# Reading mutations at a minibinder interface with a thioesterase-like protein

An exposed strand edge beside a helical surface poses a mixed chemical problem. The strand offers backbone groups that need hydrogen-bond partners, while the helices present hydrophobic patches next to acidic side chains. This was the site on the target, a thioesterase-like protein from Motiliproteus. Every structure, gain, loss and tie described here was computed rather than measured.

Target sequence: MDARVPFSAYRCQVLPEWIDYNGHMNVAYYVLAFDQATDAFLENIHLGQSYVKKHNHSAFVVDMNVTYKREVQVDAPLHFTTQLLEYSDKKLRIFHQMFHETEGFLVATNELLLVHVDLNSRKSCEFPSQVLARLDEIADHHQSLELSEQVGRILGLTPIDPLITDTDSRYSA

Starting minibinder: SFFYFEMERDGDEINIRMRFSESSPSDRQYNVYMFVAGVIVLTGDEQLYERFVKKYGEEYVDELIEEFEKEYEKQQAQQ

This is the structural model for those sequences.
């Protein structure tokens, strides 16, 4: 991944199966497509499917915000970018943008808080050092990127919302 | 554990926020599927329901919907 730009490797086209009765991409499929962009980013930082199978650790989505700006139709070519907003030894916050690739407009955005979880204990756990080193590299290169106005609608790594804290049973240490 | 879902429309923009519990028995895909269940329930989208049933099975989809409705009712009672 080129660490000097948002991660941008994932592309797809809007499939006929994704279209609602009015001819536009159904709002649920935006999230499914964003989840593929998440998979691509996780693969690049060594937290992909093979890592999950080998270590029985996974990255859980614990907070999500999706903003829908424009409708798209079947066969629309979509291009995704992913910006690393912040991370800790156990969590990462990322921001996806979905663009219509040929027309260039912003279609939707997706902000995610992910927690690294040991699937045996069901508790959060530290990222491996290889993953942390990769995140450090990405953070160095992404820190100069401008933040979208859509950022900040979910919880950050520092508790901002009293409903979710590091001591919450959902994020046991 | 806490569960929260909010869907808001402002003109042509839609915003959806969802929070998940780590006590859920499933991986990241389950949480995404629960999001889809929320869209089905709150919009009444029969076509999305039919497609999800076709791909994942009626029993599984109905379980997702039932779980979403249960958690959403708790949320609404707290507001």
């Amino acid at each position: 991944m080129d660490a000097r730009v948002p991660f941008s490797a994932y592309r797809c086209q809007v499939l006929p199966e994704w279209i609602d009765y009015n001819g536009h991409m159904n709002v649920a499929y935006y999230v499914l497509a964003f989840d593929q962009a998440t998979d691509a980013f996780l693969e690049n930082i060594h937290l992909g499917q093979s890592y999950v199978k080998k270590h029985n650790h996974s990255a859980f989505v614990v907070d999500m915000n999706v903003t829908y700006k424009r409708e798209v139709q079947v066969d629309a070519p979509l291009h995704f970018t992913t910006q690393l907003l912040e991370y800790s030894d156990k969590k990462l916050r990322i921001f996806h943008q979905m663009f219509h690739e040929t027309e260039g407009f912003l279609v939707a955005t997706n902000e995610l808080l992910l927690v690294h979880v040991d699937l045996n204990s069901r508790k959060s756990c530290e990222f491996p050092s290889q993953v942390l080193a990769r995140l450090d590299e990405i953070a160095d290169h992404h820190q100069s990127l401008e933040l979208s106005e859509q950022v900040g609608r979910i919880l950050g790594l520092t508790p901002i919302d009293p409903l979710i804290t590091d001591t919450d049973s959902r994020y046991s240490a | 554990s806490f569960f929260y879902f909010e869907m808001e429309r402002d003109g042509d923009e839609i915003n959806i926020r969802m929070r998940f519990s780590e006590s859920s028995p499933s991986d990241r895909q389950y949480n995404v599927y629960m999001f889809v269940a929320g869209v089905i329930v709150l919009t009444g989208d029969e076509q999305l329901y039919e497609r999800f049933v076709k791909k994942y099975g009626e029993e599984y989809v109905d379980e997702l919907i039932e779980e979403f409705e249960k958690e959403y009712e708790k949320q609404q009672a707290q507001q």

In the starting model, the binder's second strand and the following loop paired with the target backbone from Val62 to Tyr68. Its first helix lay against the target helix bearing Val27, Ala28 and Asp35, and its second reached the region around target Tyr21. Below, residues belong to the binder unless labelled as the target's.

## p.Ile14Val + p.Arg17Pro

Benchmarked against the starting design, p.Ile14Val + p.Arg17Pro ranked about equally for predicted binding. Both positions lay in the pairing strand. Val14 kept the backbone hydrogen bond and packing with target Tyr68, whereas Pro17 gave up a salt bridge to target Asp63. Proline usually suits strands poorly, and the contacts did not clearly explain its tolerance. The start remained the running best.

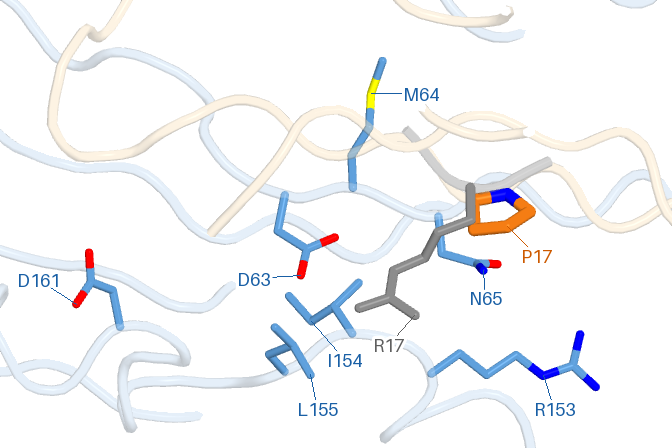
The p.Arg17Pro site near target Asp63, Met64 and Asn65, with the old side chain gray, the new one orange and target residues blue. The close-ups each come from a single predicted structure, whose polar contacts are dashed; some don't hold up in repeat predictions, and the text doesn't count them.

## p.Phe2Lys + p.Val39Ile

With p.Phe2Lys + p.Val39Ile, predicted binding improved greatly relative to the running best. Loop residue 2 lost its contact with target Leu163. In the first helix, Val39 had touched target Val27, and Ile39 reached target Ala28 as well. Its extra carbon may have filled this hydrophobic patch better, although the candidate did not separate the mutations. Both were carried forward.

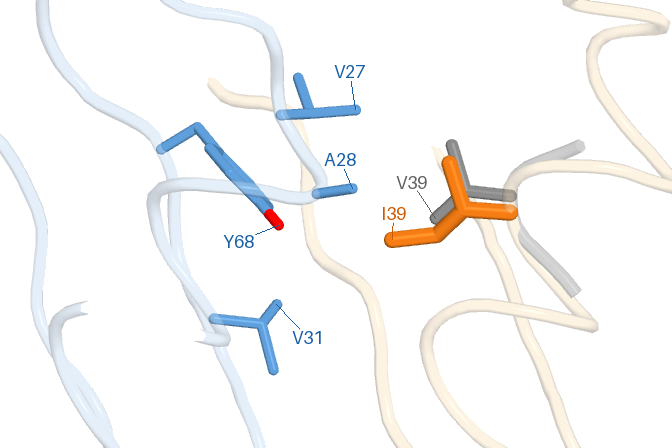
The p.Val39Ile site beside target Val27 and Ala28.

## p.Phe20Leu + p.Ile39Met

As for p.Phe20Leu + p.Ile39Met, the binder was predicted to bind far worse. In the loop after the strand, Leu20 preserved the backbone hydrogen bond to target Val62 but lost the ring's packing there. Met39 still touched target Val27 and Ala28. Either the lost packing or methionine's greater flexibility could have been costly, and neither mutation was kept.

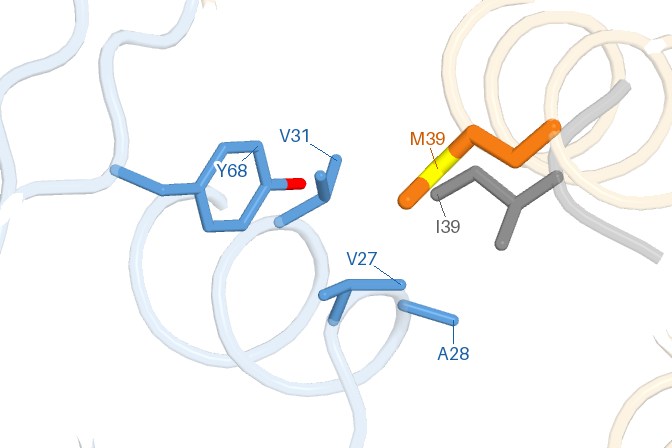
The p.Ile39Met site beside target Val27 and Ala28.

## p.Gln29Ala

Against the running best, p.Gln29Ala ranked about equally for computed binding. Shortening this first-helix side chain removed a hydrogen bond to target Asp35. That bond apparently contributed little, as often happens when water can replace a polar partner. The running best stood.

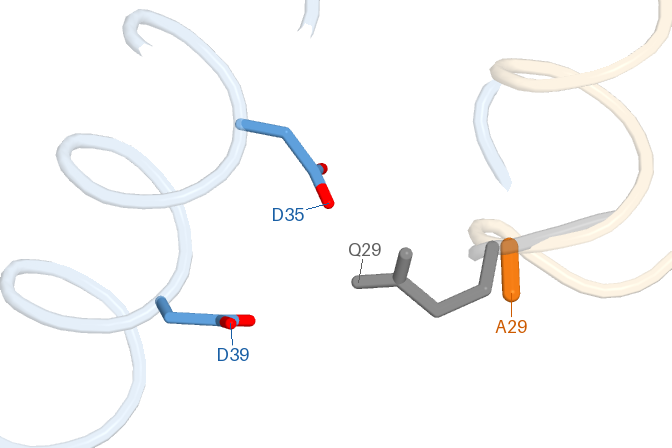
The p.Gln29Ala site near target Asp35 and Asp39.

## p.Glu13Tyr + p.Arg51Asn

With p.Glu13Tyr + p.Arg51Asn, modelled binding stayed essentially unchanged. On the strand, Tyr13 rested against target Lys69 but lacked glutamate's salt bridges to target Lys69 and Arg153. In the second helix, the shorter Asn51 lost hydrogen bonds to the backbone of target Glu17 and Ile19. These polar links seemed dispensable, though new packing elsewhere may have compensated. Neither mutation was retained.

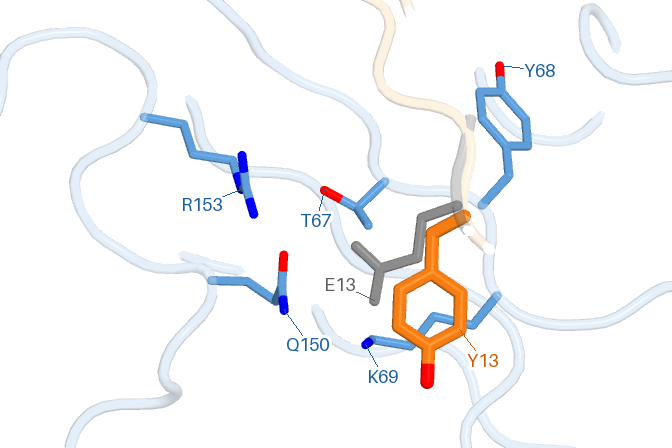
The p.Glu13Tyr site near target Thr67, Lys69 and Arg153.

## p.Glu22Ile + p.Phe35Leu

As for p.Glu22Ile + p.Phe35Leu, the binder was expected to bind about as well as before. Loop residue Glu22 had lacked a stable partner, while Ile22 lay against target Phe60, Val62 and Val117. In the first helix, Leu35 retained target Val31 and Met64 but no longer reached target Val66. A gain and a loss may have cancelled, or both may have been small. The candidate was set aside.

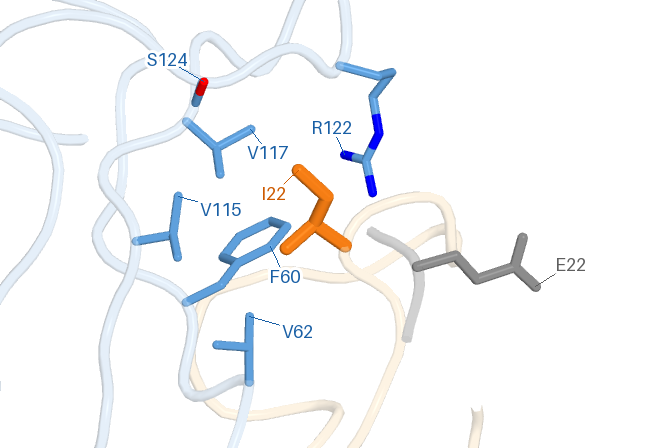
The p.Glu22Ile site near target Phe60, Val62 and Val117, with the old binder laid onto the new pose.

## p.Asn15Thr + p.Ser21Ala

Benchmarked against the running best, p.Asn15Thr + p.Ser21Ala ranked about level for predicted binding. Strand residue Asn15 had hydrogen-bonded to target Asn65 and Thr67, and threonine kept only the latter bond, suggesting that the former was expendable. Loop residue 21 had no lasting target contact in either form. Neither change was adopted.

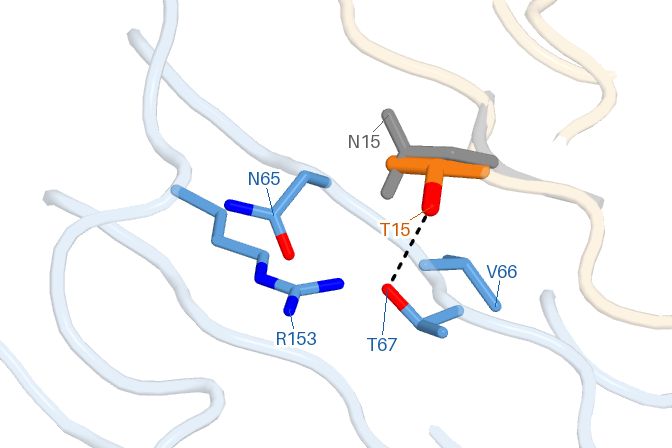
The p.Asn15Thr site opposite target Asn65 and Thr67.

## p.Val32Asn

With p.Val32Asn, computed binding remained much the same. In the first helix, Val32 had leaned on target Asp35. Asparagine added a hydrogen bond to that residue and touched target Leu32, but Gln29, Tyr33 and Val36 lost contacts with the same pair. The interactions appeared merely to have been redistributed, and valine stayed.

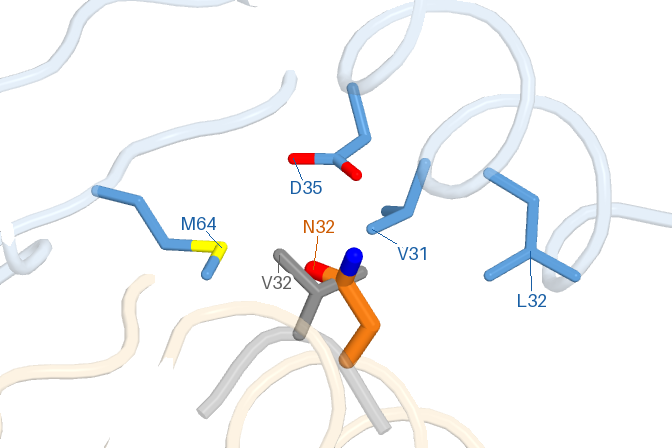
The p.Val32Asn site beside target Leu32 and Asp35.

## p.Ile14Leu

As for p.Ile14Leu, the binder ended up with better predicted binding. Like isoleucine, leucine at this strand position packed against target Tyr68 and shared a backbone hydrogen bond with it, so the contacts did not explain the gain. Since valine had brought no evident benefit, moving the side chain's branch away from the backbone may have improved the fit. Leu14 joined the running best.

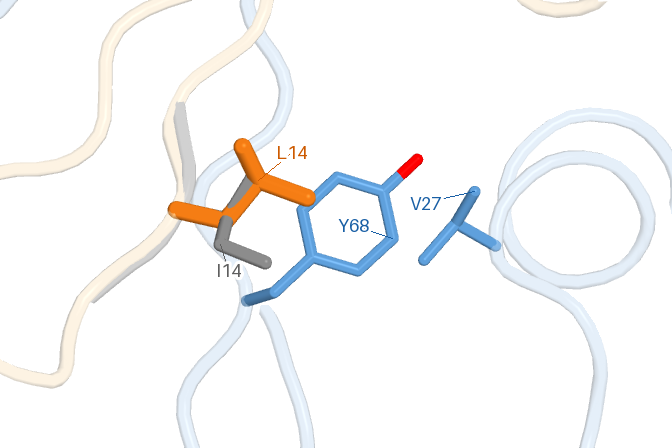
The p.Ile14Leu site beside target Val27 and Tyr68.

## p.Phe20Leu + p.Ser23Trp

Compared with the running best, p.Phe20Leu + p.Ser23Trp ranked about equally for modelled binding. Leu20 again lost packing against target Val62. In the same loop, Trp23 reached target Val115, Val117 and Ser124, where serine had made no steady contact. Either the large ring offset a cost of Leu20, or Leu20 was tolerable and Met39 had driven the earlier drop. The pair was not kept.

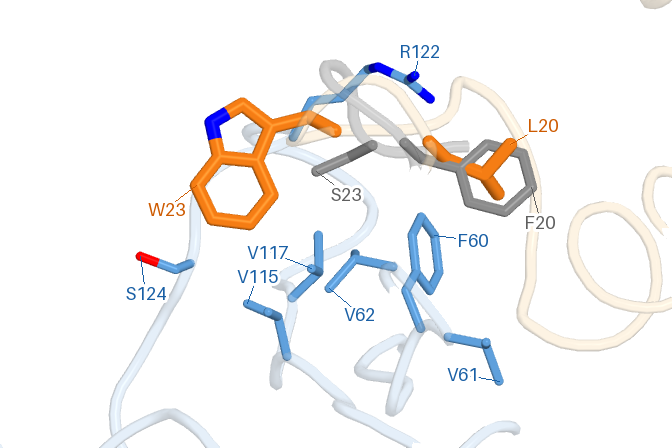
The p.Phe20Leu + p.Ser23Trp sites near target Val62, Val115, Val117 and Ser124.

## p.Arg17Lys + p.Tyr33Arg

With p.Arg17Lys + p.Tyr33Arg, predicted binding held roughly steady. Lys17 stayed against target Asn65 but, despite its positive charge, lost the salt bridge to target Asp63, along with contacts to target Ile154. In the first helix, Arg33 gave up tyrosine's packing against target Leu32. Neither original side chain looked essential, and the running best stood.

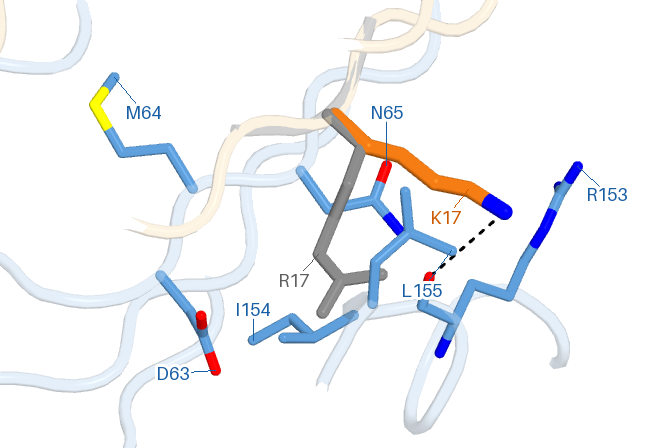
The p.Arg17Lys site near target Asp63, Asn65 and Ile154.

## p.Arg17Ile + p.Met18Val

As for p.Arg17Ile + p.Met18Val, the binder was computed to bind worse. Ile17 exchanged arginine's polar bonds for packing that extended to target Leu157, while Val18 kept the backbone hydrogen bond to target Met64. Because other replacements of Arg17 had been tolerated, suspicion fell on the short, branched Val18, although its effect was not isolated. Both mutations were dropped.

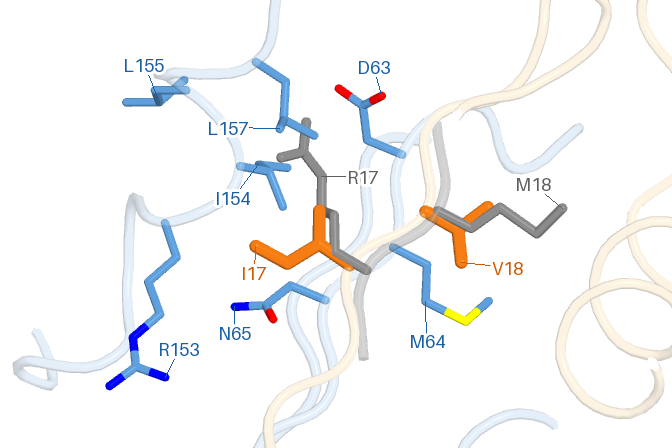
The p.Arg17Ile + p.Met18Val sites near target Asp63, Met64, Asn65 and Leu157.

## p.Asn15Thr + p.Phe35Thr

Against the running best, p.Asn15Thr + p.Phe35Thr ranked about equally for predicted binding. This time Thr15 only grazed the target strand, losing the hydrogen bonds to target Asn65 and Thr67. Thr35 kept target Val31 but lost target Met64 and Val66. Met18 now packed against target Met64, perhaps covering for the missing ring. The candidate was not carried forward.

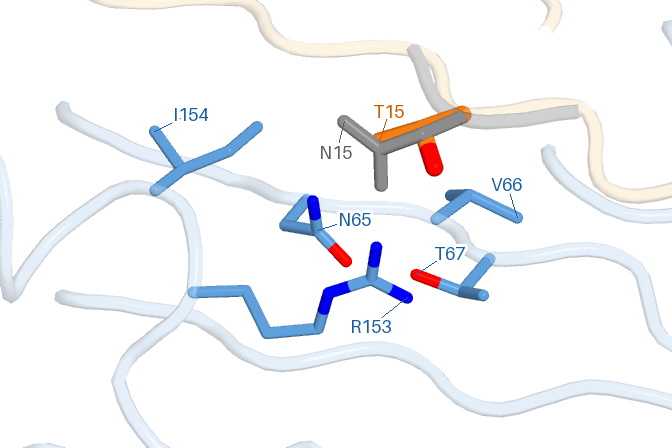
The p.Asn15Thr site near target Asn65, Val66 and Thr67.

## p.Glu13Phe + p.Gln29Lys

With p.Glu13Phe + p.Gln29Lys, expected binding was about unchanged. Phe13 lost glutamate's salt bridges and lay against target Tyr68 and Lys69. Lys29 replaced a hydrogen bond with salt bridges to target Asp35 and Asp39. Its charge suited that acidic patch, but pairing charges also costs hydration, which may have limited any benefit. Neither mutation was retained.

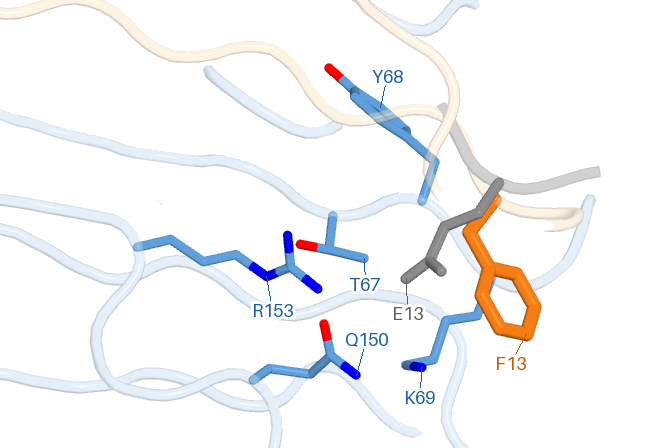
The p.Glu13Phe site near target Tyr68, Lys69 and Arg153.

## p.Asn31Ala + p.Phe35Thr

As for p.Asn31Ala + p.Phe35Thr, the binder was predicted to bind better. In the first helix, Asn31 had hydrogen-bonded to the backbone of target Val61, and alanine packed against that residue instead. Thr35 touched target Val31 and Met64 but not target Val66. Since Thr35 had already appeared in a neutral candidate, a small nonpolar residue at 31 plausibly helped, though the two smaller side chains may have acted together. Both entered the running best.

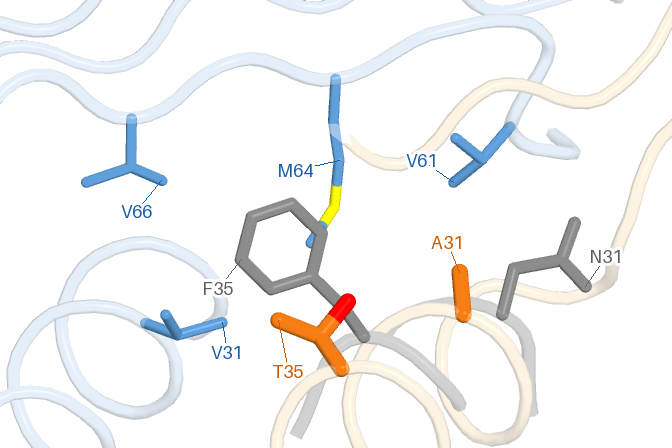
The p.Asn31Ala + p.Phe35Thr sites near target Val31, Val61, Met64 and Val66.

## p.Met18Asn + p.Leu48Tyr

Benchmarked against the running best, p.Met18Asn + p.Leu48Tyr ranked far lower for predicted binding. The polar Asn18 preserved backbone pairing with target Met64 but lost methionine's packing there. In the second helix, Leu48 had nestled against target Asn26, Ala28 and Tyr29, whereas the bulkier tyrosine touched target Asp20 and Asn26. Either loss of hydrophobic contact could have explained the fall, and the pair was discarded.

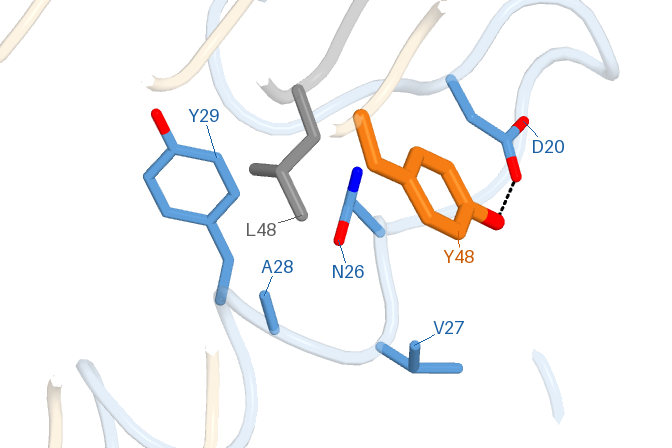
The p.Leu48Tyr site near target Asp20, Asn26, Ala28 and Tyr29.

## p.Lys2Phe

With p.Lys2Phe, modelled binding stayed about the same. Neither side chain held a steady target contact from this loop, and Lys2 remained. This neutral reversal suggested that Ile39 had supplied the large earlier gain, although the surrounding design had since changed.

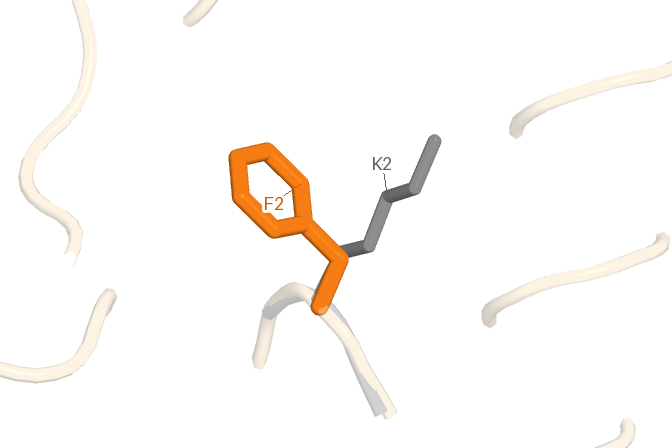
The p.Lys2Phe site, with no target residue close enough to be drawn.

## The overall best design

The best design carried p.Phe2Lys + p.Ile14Leu + p.Asn31Ala + p.Phe35Thr + p.Val39Ile. It ranked far above the start for predicted binding, and its interface was modelled with confidence.

Final sequence: SKFYFEMERDGDELNIRMRFSESSPSDRQYAVYMTVAGIIVLTGDEQLYERFVKKYGEEYVDELIEEFEKEYEKQQAQQ

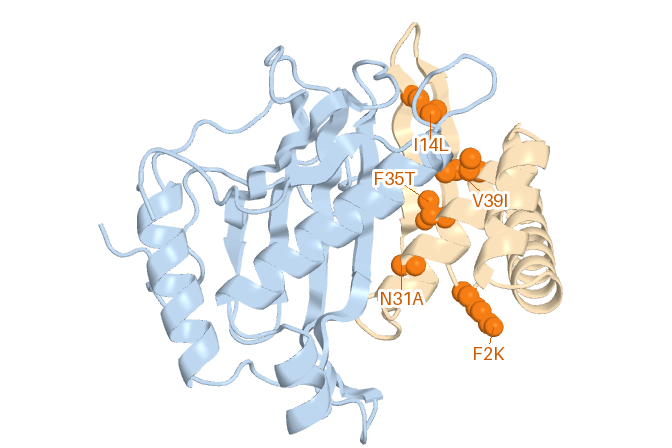
The whole final complex, with the target pale blue, the binder pale orange and side chains that differ from the start as orange spheres.

## What this target wants from a binder

The predictions favored backbone pairing with target Val62, Met64, Val66 and Tyr68, supported by closely fitted nonpolar side chains. Leu14 against target Tyr68 was the only improvement shown in isolation. Ile39 against target Val27 and Ala28 had good indirect support, and the small Ala31 against target Val61 was favored together with Thr35. Ile16 on target Tyr68 and Arg28 on target Asp35 and Asp39 also belonged to the interface but were never varied.

The predictions were largely indifferent to polar contacts made from positions 13, 15, 29, 32 and 51, so adding a hydrogen bond or salt bridge was no guarantee of progress. They favored keeping Met18, Phe20, Ile39 and Leu48. The changes to avoid were a short or polar residue at 18, methionine at 39, tyrosine at 48 and possibly leucine at 20, with the caution that each was seen only alongside another mutation.